Client: What is the target, and where does the binder sit?

Consultant: It is HPr, a phosphocarrier protein of bacterial sugar uptake. The binder, a nanobody, sits where helices, strands and loops form a mixed hydrophobic and polar surface.

Client: Here is the target sequence: MATIKKELVVKNKQGLHARPAALFVQIANKFDSRITVKRDDEEVNGKSIMGILMLGAEKGSSIIIEADGEDANLAMSELERIIMSEEEL

And here is the starting nanobody: QVQLQESGGGLVQPGGSLRLSCIASGRTSSINAMGWFRQVPGKERTFVSGIRLSSGRAYYVNSVKGRFTISRDRAKNTVYLQMNSLKPEDTAVYYCAASDSEIDADYWGQGTQVTVSS

In silico complex, binder last:
């Protein structure tokens, strides 16, 4: 059981919109850990597509991801790759 | 359990306006956000607009900014989407969605057809 919290800058040129947002949510749902994403004063469920899209996180935005659970380390690693990827899908 | 009921769809000419409504009923006390998605046949459902119920903060996809306005009536658990300056590419089935703050679930309505055609 672990609680992992990371502040990341969105490097994906699409931001957390459309396909990157859908992929983020799909990946988050594969893990048992609770996933929370924060931007500014807004906090959303990382497993909710509506939540993620309503963050409005563009490329260059700073977000905080928190993973809490037994698979939190692996969850964070996978989610960070989506946030830090500069490639288009 | 939360039920979402959409209304306000229809046929309109380019440049016209429509107002969509979505009423949430049932166990709504933990719903923290509501919004709209749209889907064209053969394509995935895409985000249009959302609103935080507590703060009233609104979010829009770039293609609708300045044309669509989302608002809420907290007393009625209702959100509205005012759609102005409609274009043929806005043609889609529009779905209401709600996010629950206490469980890992989103709720979806049945959809209402919006058709913009000359």
């Amino acid at each position: 059981m672990a609680t992992i919290k990371k502040e990341l800058v969105v490097k994906n040129k699409q931001g957390l919109h459309a396909r990157p947002a859908a992929l983020f949510v799909q990946i988050a749902n594969k893990f048992d850990s609770r996933i929370t994403v924060k931007r500014d004063d807004e906090e959303v469920n990382g497993k909710s597509i509506m939540g993620i899209l309503m963050l409005g996180a563009e490329k260059g935005s700073s977000i905080i991801i928190e993973a809490d659970g037994e698979d939190a380390n692996l969850a964070m690693s996978e989610l960070e790759r989506i946030i830090m990827s500069e490639e288009e899908l | 359990q939360v039920q979402l009921q959409e209304s306000g769809g229809g046929l309109v000419q380019p440049g016209g306006s429509l107002r969509l409504s979505c009423i949430a009923s049932g166990r709504t006390s933990s719903i923290n956000a509501m919004g709209w998605f749209r889907q064209v046949p053969g394509k995935e459902r895409t985000f249009v607009s959302g609103i935080r119920l507590s703060s009233g903060r609104a979010y829009y996809v770039n293609s609708v900014k300045g044309r669509f306005t989302i608002s809420r009536d907290r007393a009625k658990n209702t959100v509205y989407l005012q759609m102005n300056s409609l274009k043929p590419e806005d043609t889609a089935v529009y779905y209401c969605a709600a996010s629950d703050s206490e469980i890992d679930a989103d709720y979806w309505g049945q959809g209402t057809q919006v058709t913009v055609s000359s």

Consultant: Numbering runs sequentially along each chain, without an antibody scheme. All structures and binding changes here are computational predictions, not measurements. Each trial is compared with the template, the best design so far.

Client: The first trial is D104R in CDR3. The binder's Asp104 hydrogen-bonds to the target's Asn45. What happens?

Consultant: The modelled interface is about as good as before, so the template stays. Arginine only grazes the target's Asn29, Asn45 and Lys47, suggesting that the original bond is dispensable.

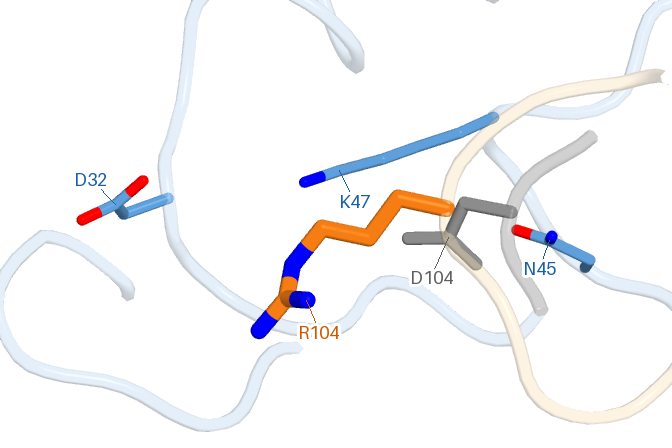
D104R near the target's Asp32, Asn45 and Lys47, with the old side chain gray, the new one orange and target residues blue. Here and below, any dashes link polar atoms that lie close in one sampled model; the text goes by what most predictions agree on, which may be fewer bonds.

Client: What about D106S? This CDR3 aspartate rests against the target's Ser48 and hydrogen-bonds to it and to the Ile49 backbone.

Consultant: The variant is less likely to bind, by the model, and has no reliable placement. Serine probably lacks the reach and paired oxygens to hold both partners.

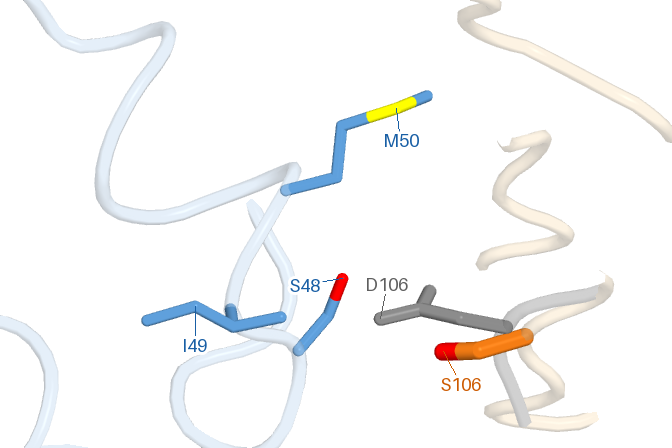
D106S laid onto the template's pose, with the target's Ser48, Ile49 and Met50.

Client: And Y59M/D104K? The binder's Tyr59, in CDR2, lies against the target's Met54, while Asp104 bonds to the target's Asn45.

Consultant: The modelled interface improves, making this the template. Met59 keeps the Met54 contact, and Lys104 bonds to Asn45 through backbone. The binder's Arg57 gains a bond to the Met54 backbone and its Ser99 meets the target's Met50, though its Ala33 loosens from Met54. Neither swap can be credited alone.

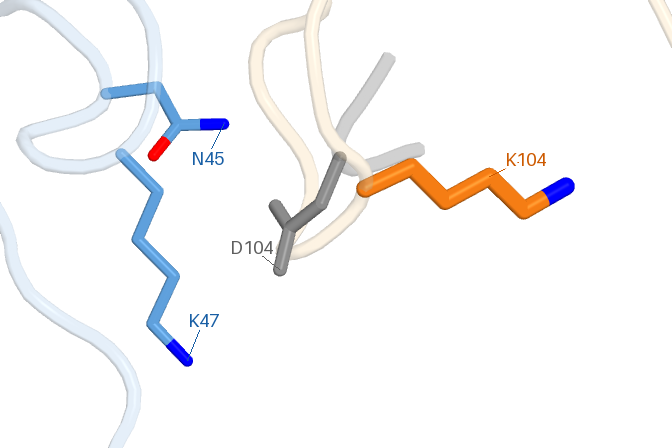
D104K with the target's Asn45 and Lys47.

Client: How does I103T fare? The binder's Ile103, in CDR3, only brushes the target's Asn45.

Consultant: The modelled interface deteriorates. Threonine makes no lasting target contact. So little is lost that contacts hardly explain it; a hydrophobic side chain may support the loop's shape.

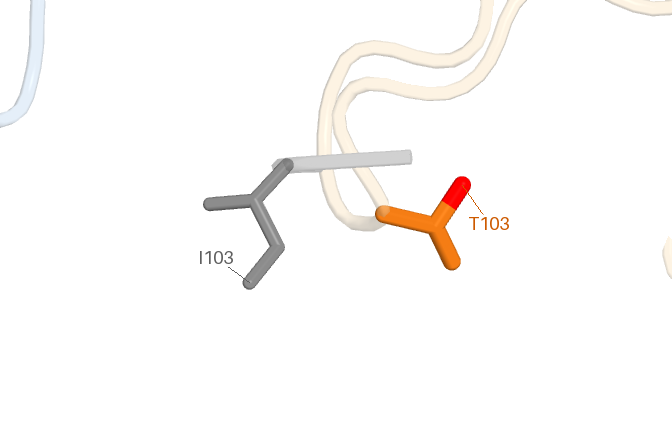
I103T, with the old binder laid onto the new pose and no target residue close enough to draw.

Client: Take S99N. This CDR3 serine hydrogen-bonds to the target's Ser48 and leans on its Met50.

Consultant: By the model, binding becomes less likely. Asparagine keeps both interactions, and the binder's Ala97 and Asp106 also press on Met50. The contacts give no clear cause, though the larger side chain may crowd this spot.

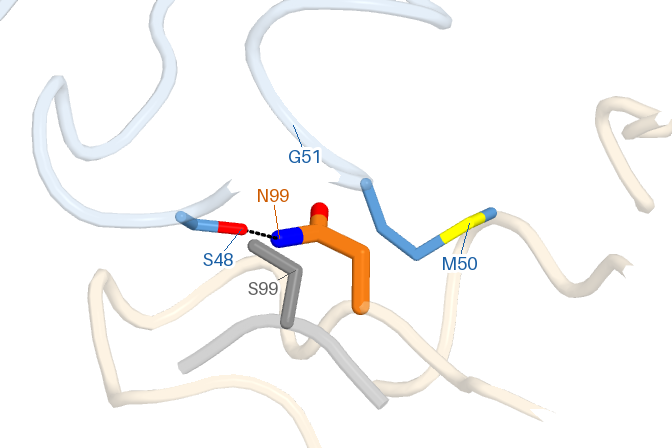
S99N with the target's Ser48, Met50 and Gly51.

Client: What does I51Y do? The binder's Ile51, in CDR2, has only a glancing contact with the target's Met54.

Consultant: Here the modelled interface deteriorates. Tyrosine gets no better hold on Met54. The binder's Glu44 gains a salt bridge to the target's Arg19, but its Arg57 nears the target's Arg39, a possible repulsion. The ring may also disturb the nanobody's own packing.

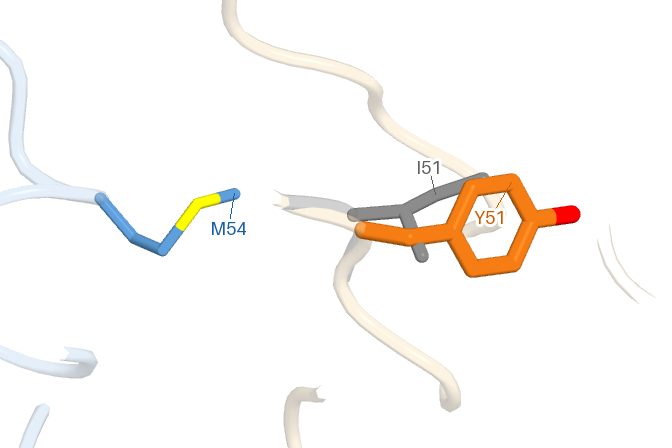
I51Y with the target's Met54.

Client: Consider A97D/D106H, both in CDR3. Ala97 grazes the target's Met50. Asp106 rests on and bonds to the target's Ser48, and bonds to the backbone of Ile49 and Met50.

Consultant: The pair is less likely to bind, by the model. His106 still touches Ser48 but loses the hydrogen bonds, and Asp97 puts a charge against hydrophobic Met50. Either could hurt, though the serine trial also points to a need for Asp106.

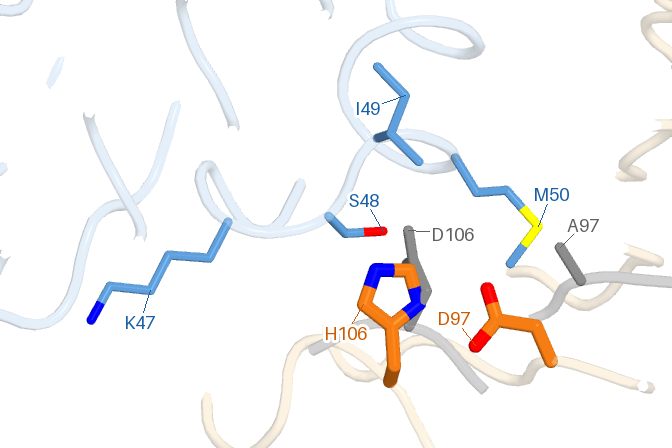
A97D/D106H with the target's Lys47, Ser48, Ile49 and Met50.

Client: How about A33Y/D100H? Ala33 in CDR1 skims the target's Met50 and Met54, and Asp100 in CDR3 makes a backbone hydrogen bond with the target's Asn45.

Consultant: The modelled interface holds level, and the template stays. Tyr33 bonds to the target's Glu42 and covers Val44 and Met54, while His100 keeps the backbone bond. The binder's Arg57 again approaches the target's Arg39, which might offset the added contacts.

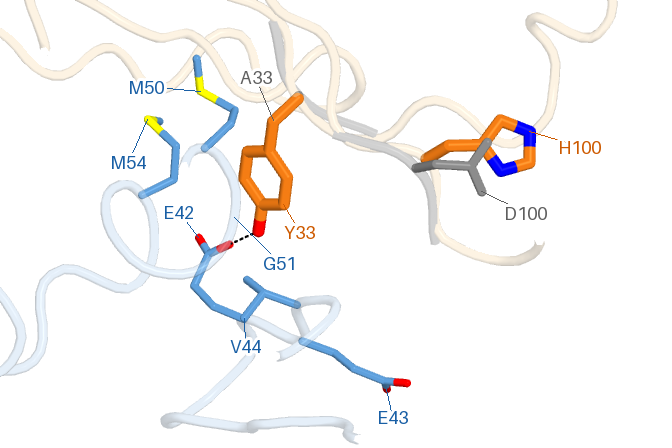
A33Y/D100H with the target's Glu42, Glu43, Val44, Met50, Gly51 and Met54.

Client: And G50R? The binder's Gly50, in CDR2, lightly touches the target's Met50 and Met54.

Consultant: This design is far less likely to bind, by the model, with no dependable pose. A long, charged side chain probably finds neither room nor a partner among those methionines.

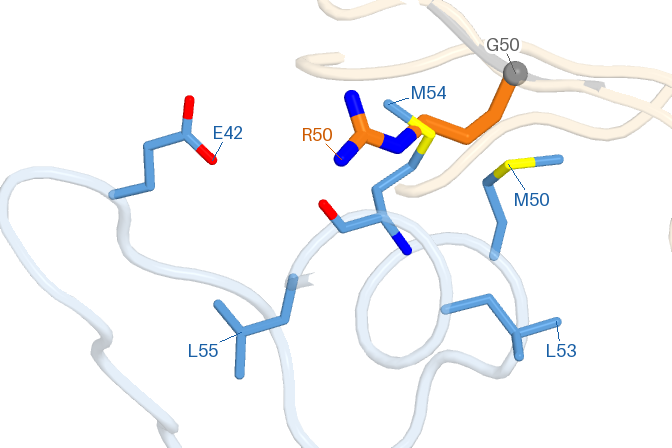
G50R laid onto the template's pose, with the target's Glu42, Met50, Leu53, Met54 and Leu55.

Client: What comes of I103V, at the binder isoleucine that brushes the target's Asn45?

Consultant: The modelled interface is essentially unchanged, so the swap is not kept. Val103 makes a backbone bond with Asn45. Valine resembles threonine in shape but lacks its hydroxyl, supporting the idea that this position prefers a nonpolar residue.

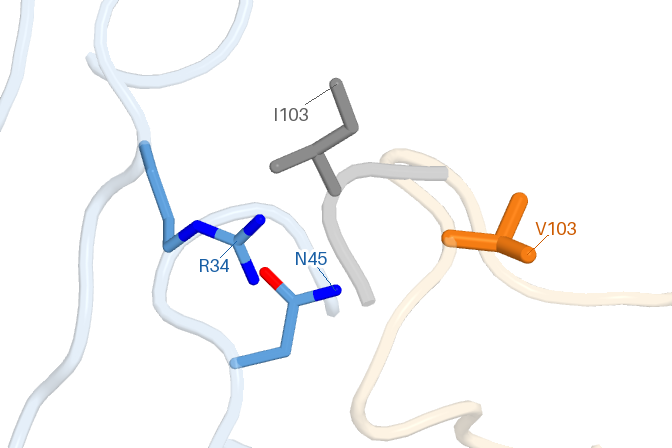
I103V with the target's Arg34 and Asn45.

Client: Now R52F. This CDR2 arginine lies along the target's Glu42 and forms a salt bridge with it.

Consultant: The design is more likely to bind, by the model, and becomes the template. Phe52 spreads over the target's Glu42, Val44 and Met54, and that hydrophobic cover plausibly outweighs the lost salt bridge. The binder's Ser55 now bonds to Glu42, its Asn32 bonds to the target's Glu43 backbone, and its Phe47 meets Met54. Its Phe37 leaves the target's Ile49, and its Arg57 releases the Met54 backbone.

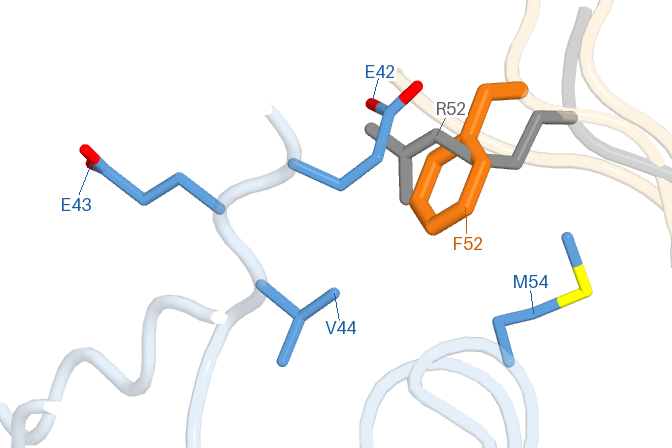
R52F with the target's Glu42, Glu43, Val44 and Met54.

Client: What of G35Y/F52W? Gly35 in CDR1 just reaches the target's Met50, and the binder's Phe52 covers the target's Glu42, Val44 and Met54.

Consultant: The modelled interface deteriorates sharply. Tyr35 presses on both target methionines, and Trp52 keeps the packing while adding a bond to Glu42. But CDR3 loses ground: Ser99 and Asp106 give up contacts with the target's Ser48, and Asp100 its bond with Asn45. The added bulk may push the loop off its partners, though the two swaps cannot be separated.

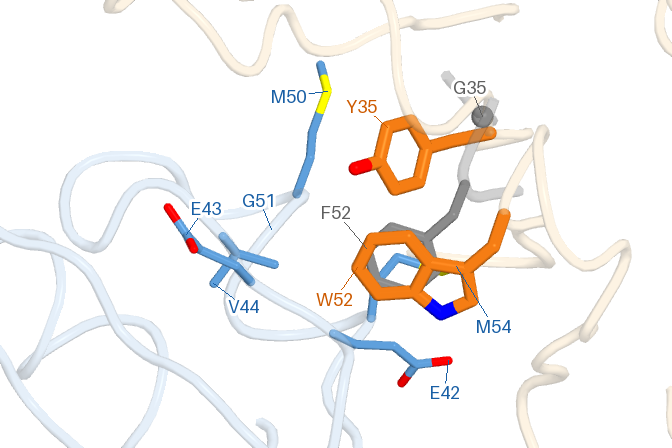
G35Y/F52W with the target's Glu42, Glu43, Val44, Met50, Gly51 and Met54.

Client: And A98V, where the CDR3 alanine makes marginal contact with the target's Met50?

Consultant: By the model, binding is about equally likely, and the template stands. Valine is just as marginal, so its extra carbons apparently add nothing to the interface.

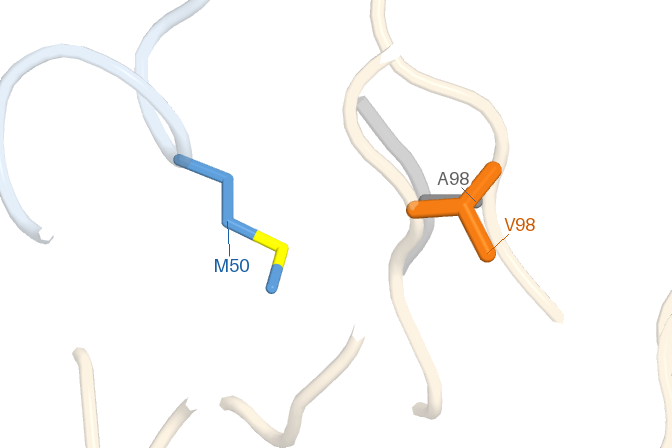
A98V with the target's Met50.

Client: How does A105G turn out? This CDR3 alanine has no consistent contact with the target.

Consultant: The modelled interface improves, and this is the new template. Gly105 makes a backbone hydrogen bond with the target's Asn29 and pairs backbone to backbone with its Lys47. The binder's Ser101 gains a backbone bond with the target's Arg34, and its Lys104 forms a salt bridge with the target's Asp32, despite nearing positive Lys47. Glycine probably lets the loop bend closer to the surface.

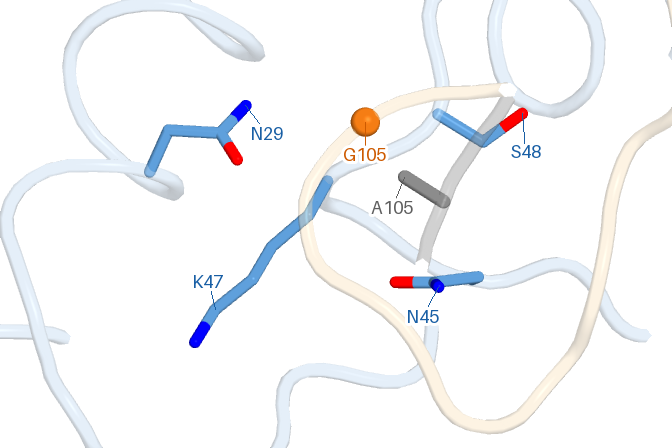
A105G with the target's Asn29, Asn45, Lys47 and Ser48.

Client: What about E102F? This CDR3 glutamate forms a salt bridge with the target's Arg34.

Consultant: The modelled interface neither gains nor loses appreciably, so glutamate stays. Phenylalanine lies against Arg34, while the binder's Ser101 loses its bond there. An aromatic ring can pair well with arginine, which may compensate.

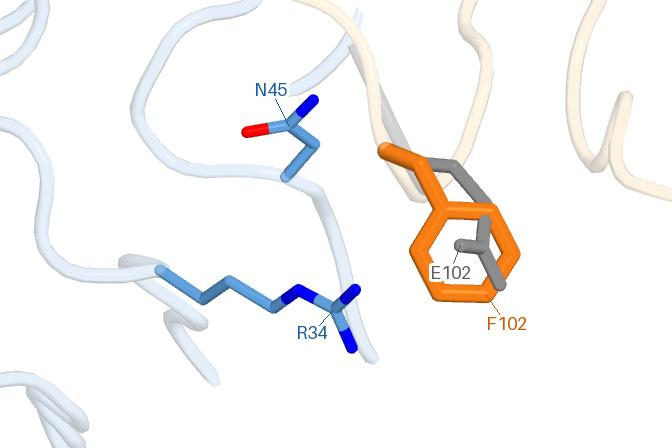
E102F with the target's Arg34 and Asn45.

Client: And R57M? This CDR2 arginine rests on the target's Glu42 and forms a salt bridge with it.

Consultant: The variant is about as likely to bind, by the model, and is not carried forward. Methionine keeps the packing on Glu42, suggesting that the charge contributes little.

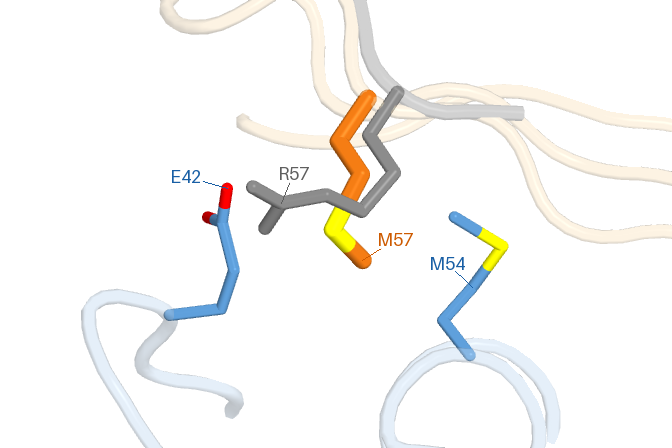
R57M with the target's Glu42 and Met54.

Client: Which design is best overall?

Consultant: The one carrying R52F/Y59M/D104K/A105G. By the model, it is far more likely to bind than the start, and its interface is confidently predicted.

Its sequence is: QVQLQESGGGLVQPGGSLRLSCIASGRTSSINAMGWFRQVPGKERTFVSGIFLSSGRAMYVNSVKGRFTISRDRAKNTVYLQMNSLKPEDTAVYYCAASDSEIKGDYWGQGTQVTVSS

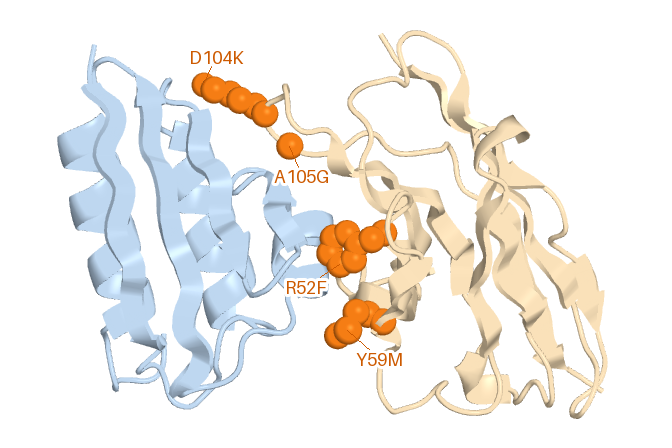
The whole final complex, with the target pale blue, the binder pale orange and side chains that differ from the start as orange spheres.

Client: So what does this target want from a binder?

Consultant: The predictions favor hydrophobic cover for the target's Val44, Ile49, Met50, Leu53 and Met54. The binder supplies it with Phe52, Met59 and the framework's Phe37, Phe47 and Trp108, and phenylalanine beats arginine at position 52.

They also favor a close-fitting CDR3: Asp106 holding the target's Ser48 and Ile49 backbone, small Ser99 bonding to Ser48, a nonpolar residue at 103, and Gly105 allowing backbone bonds with the target's Asn29 and Lys47. The binder's Lys104 pairs with the target's Asp32, though its separate worth is unknown, and the salt bridges from binder positions 57 and 102 appear replaceable by packing.

The predictions argue against replacing Asp106, enlarging Ser99, putting tyrosine at binder position 51, or crowding the target's methionines with charge or bulk, as G50R and G35Y/F52W seem to do. Extra contacts appear to help only when the existing fit survives.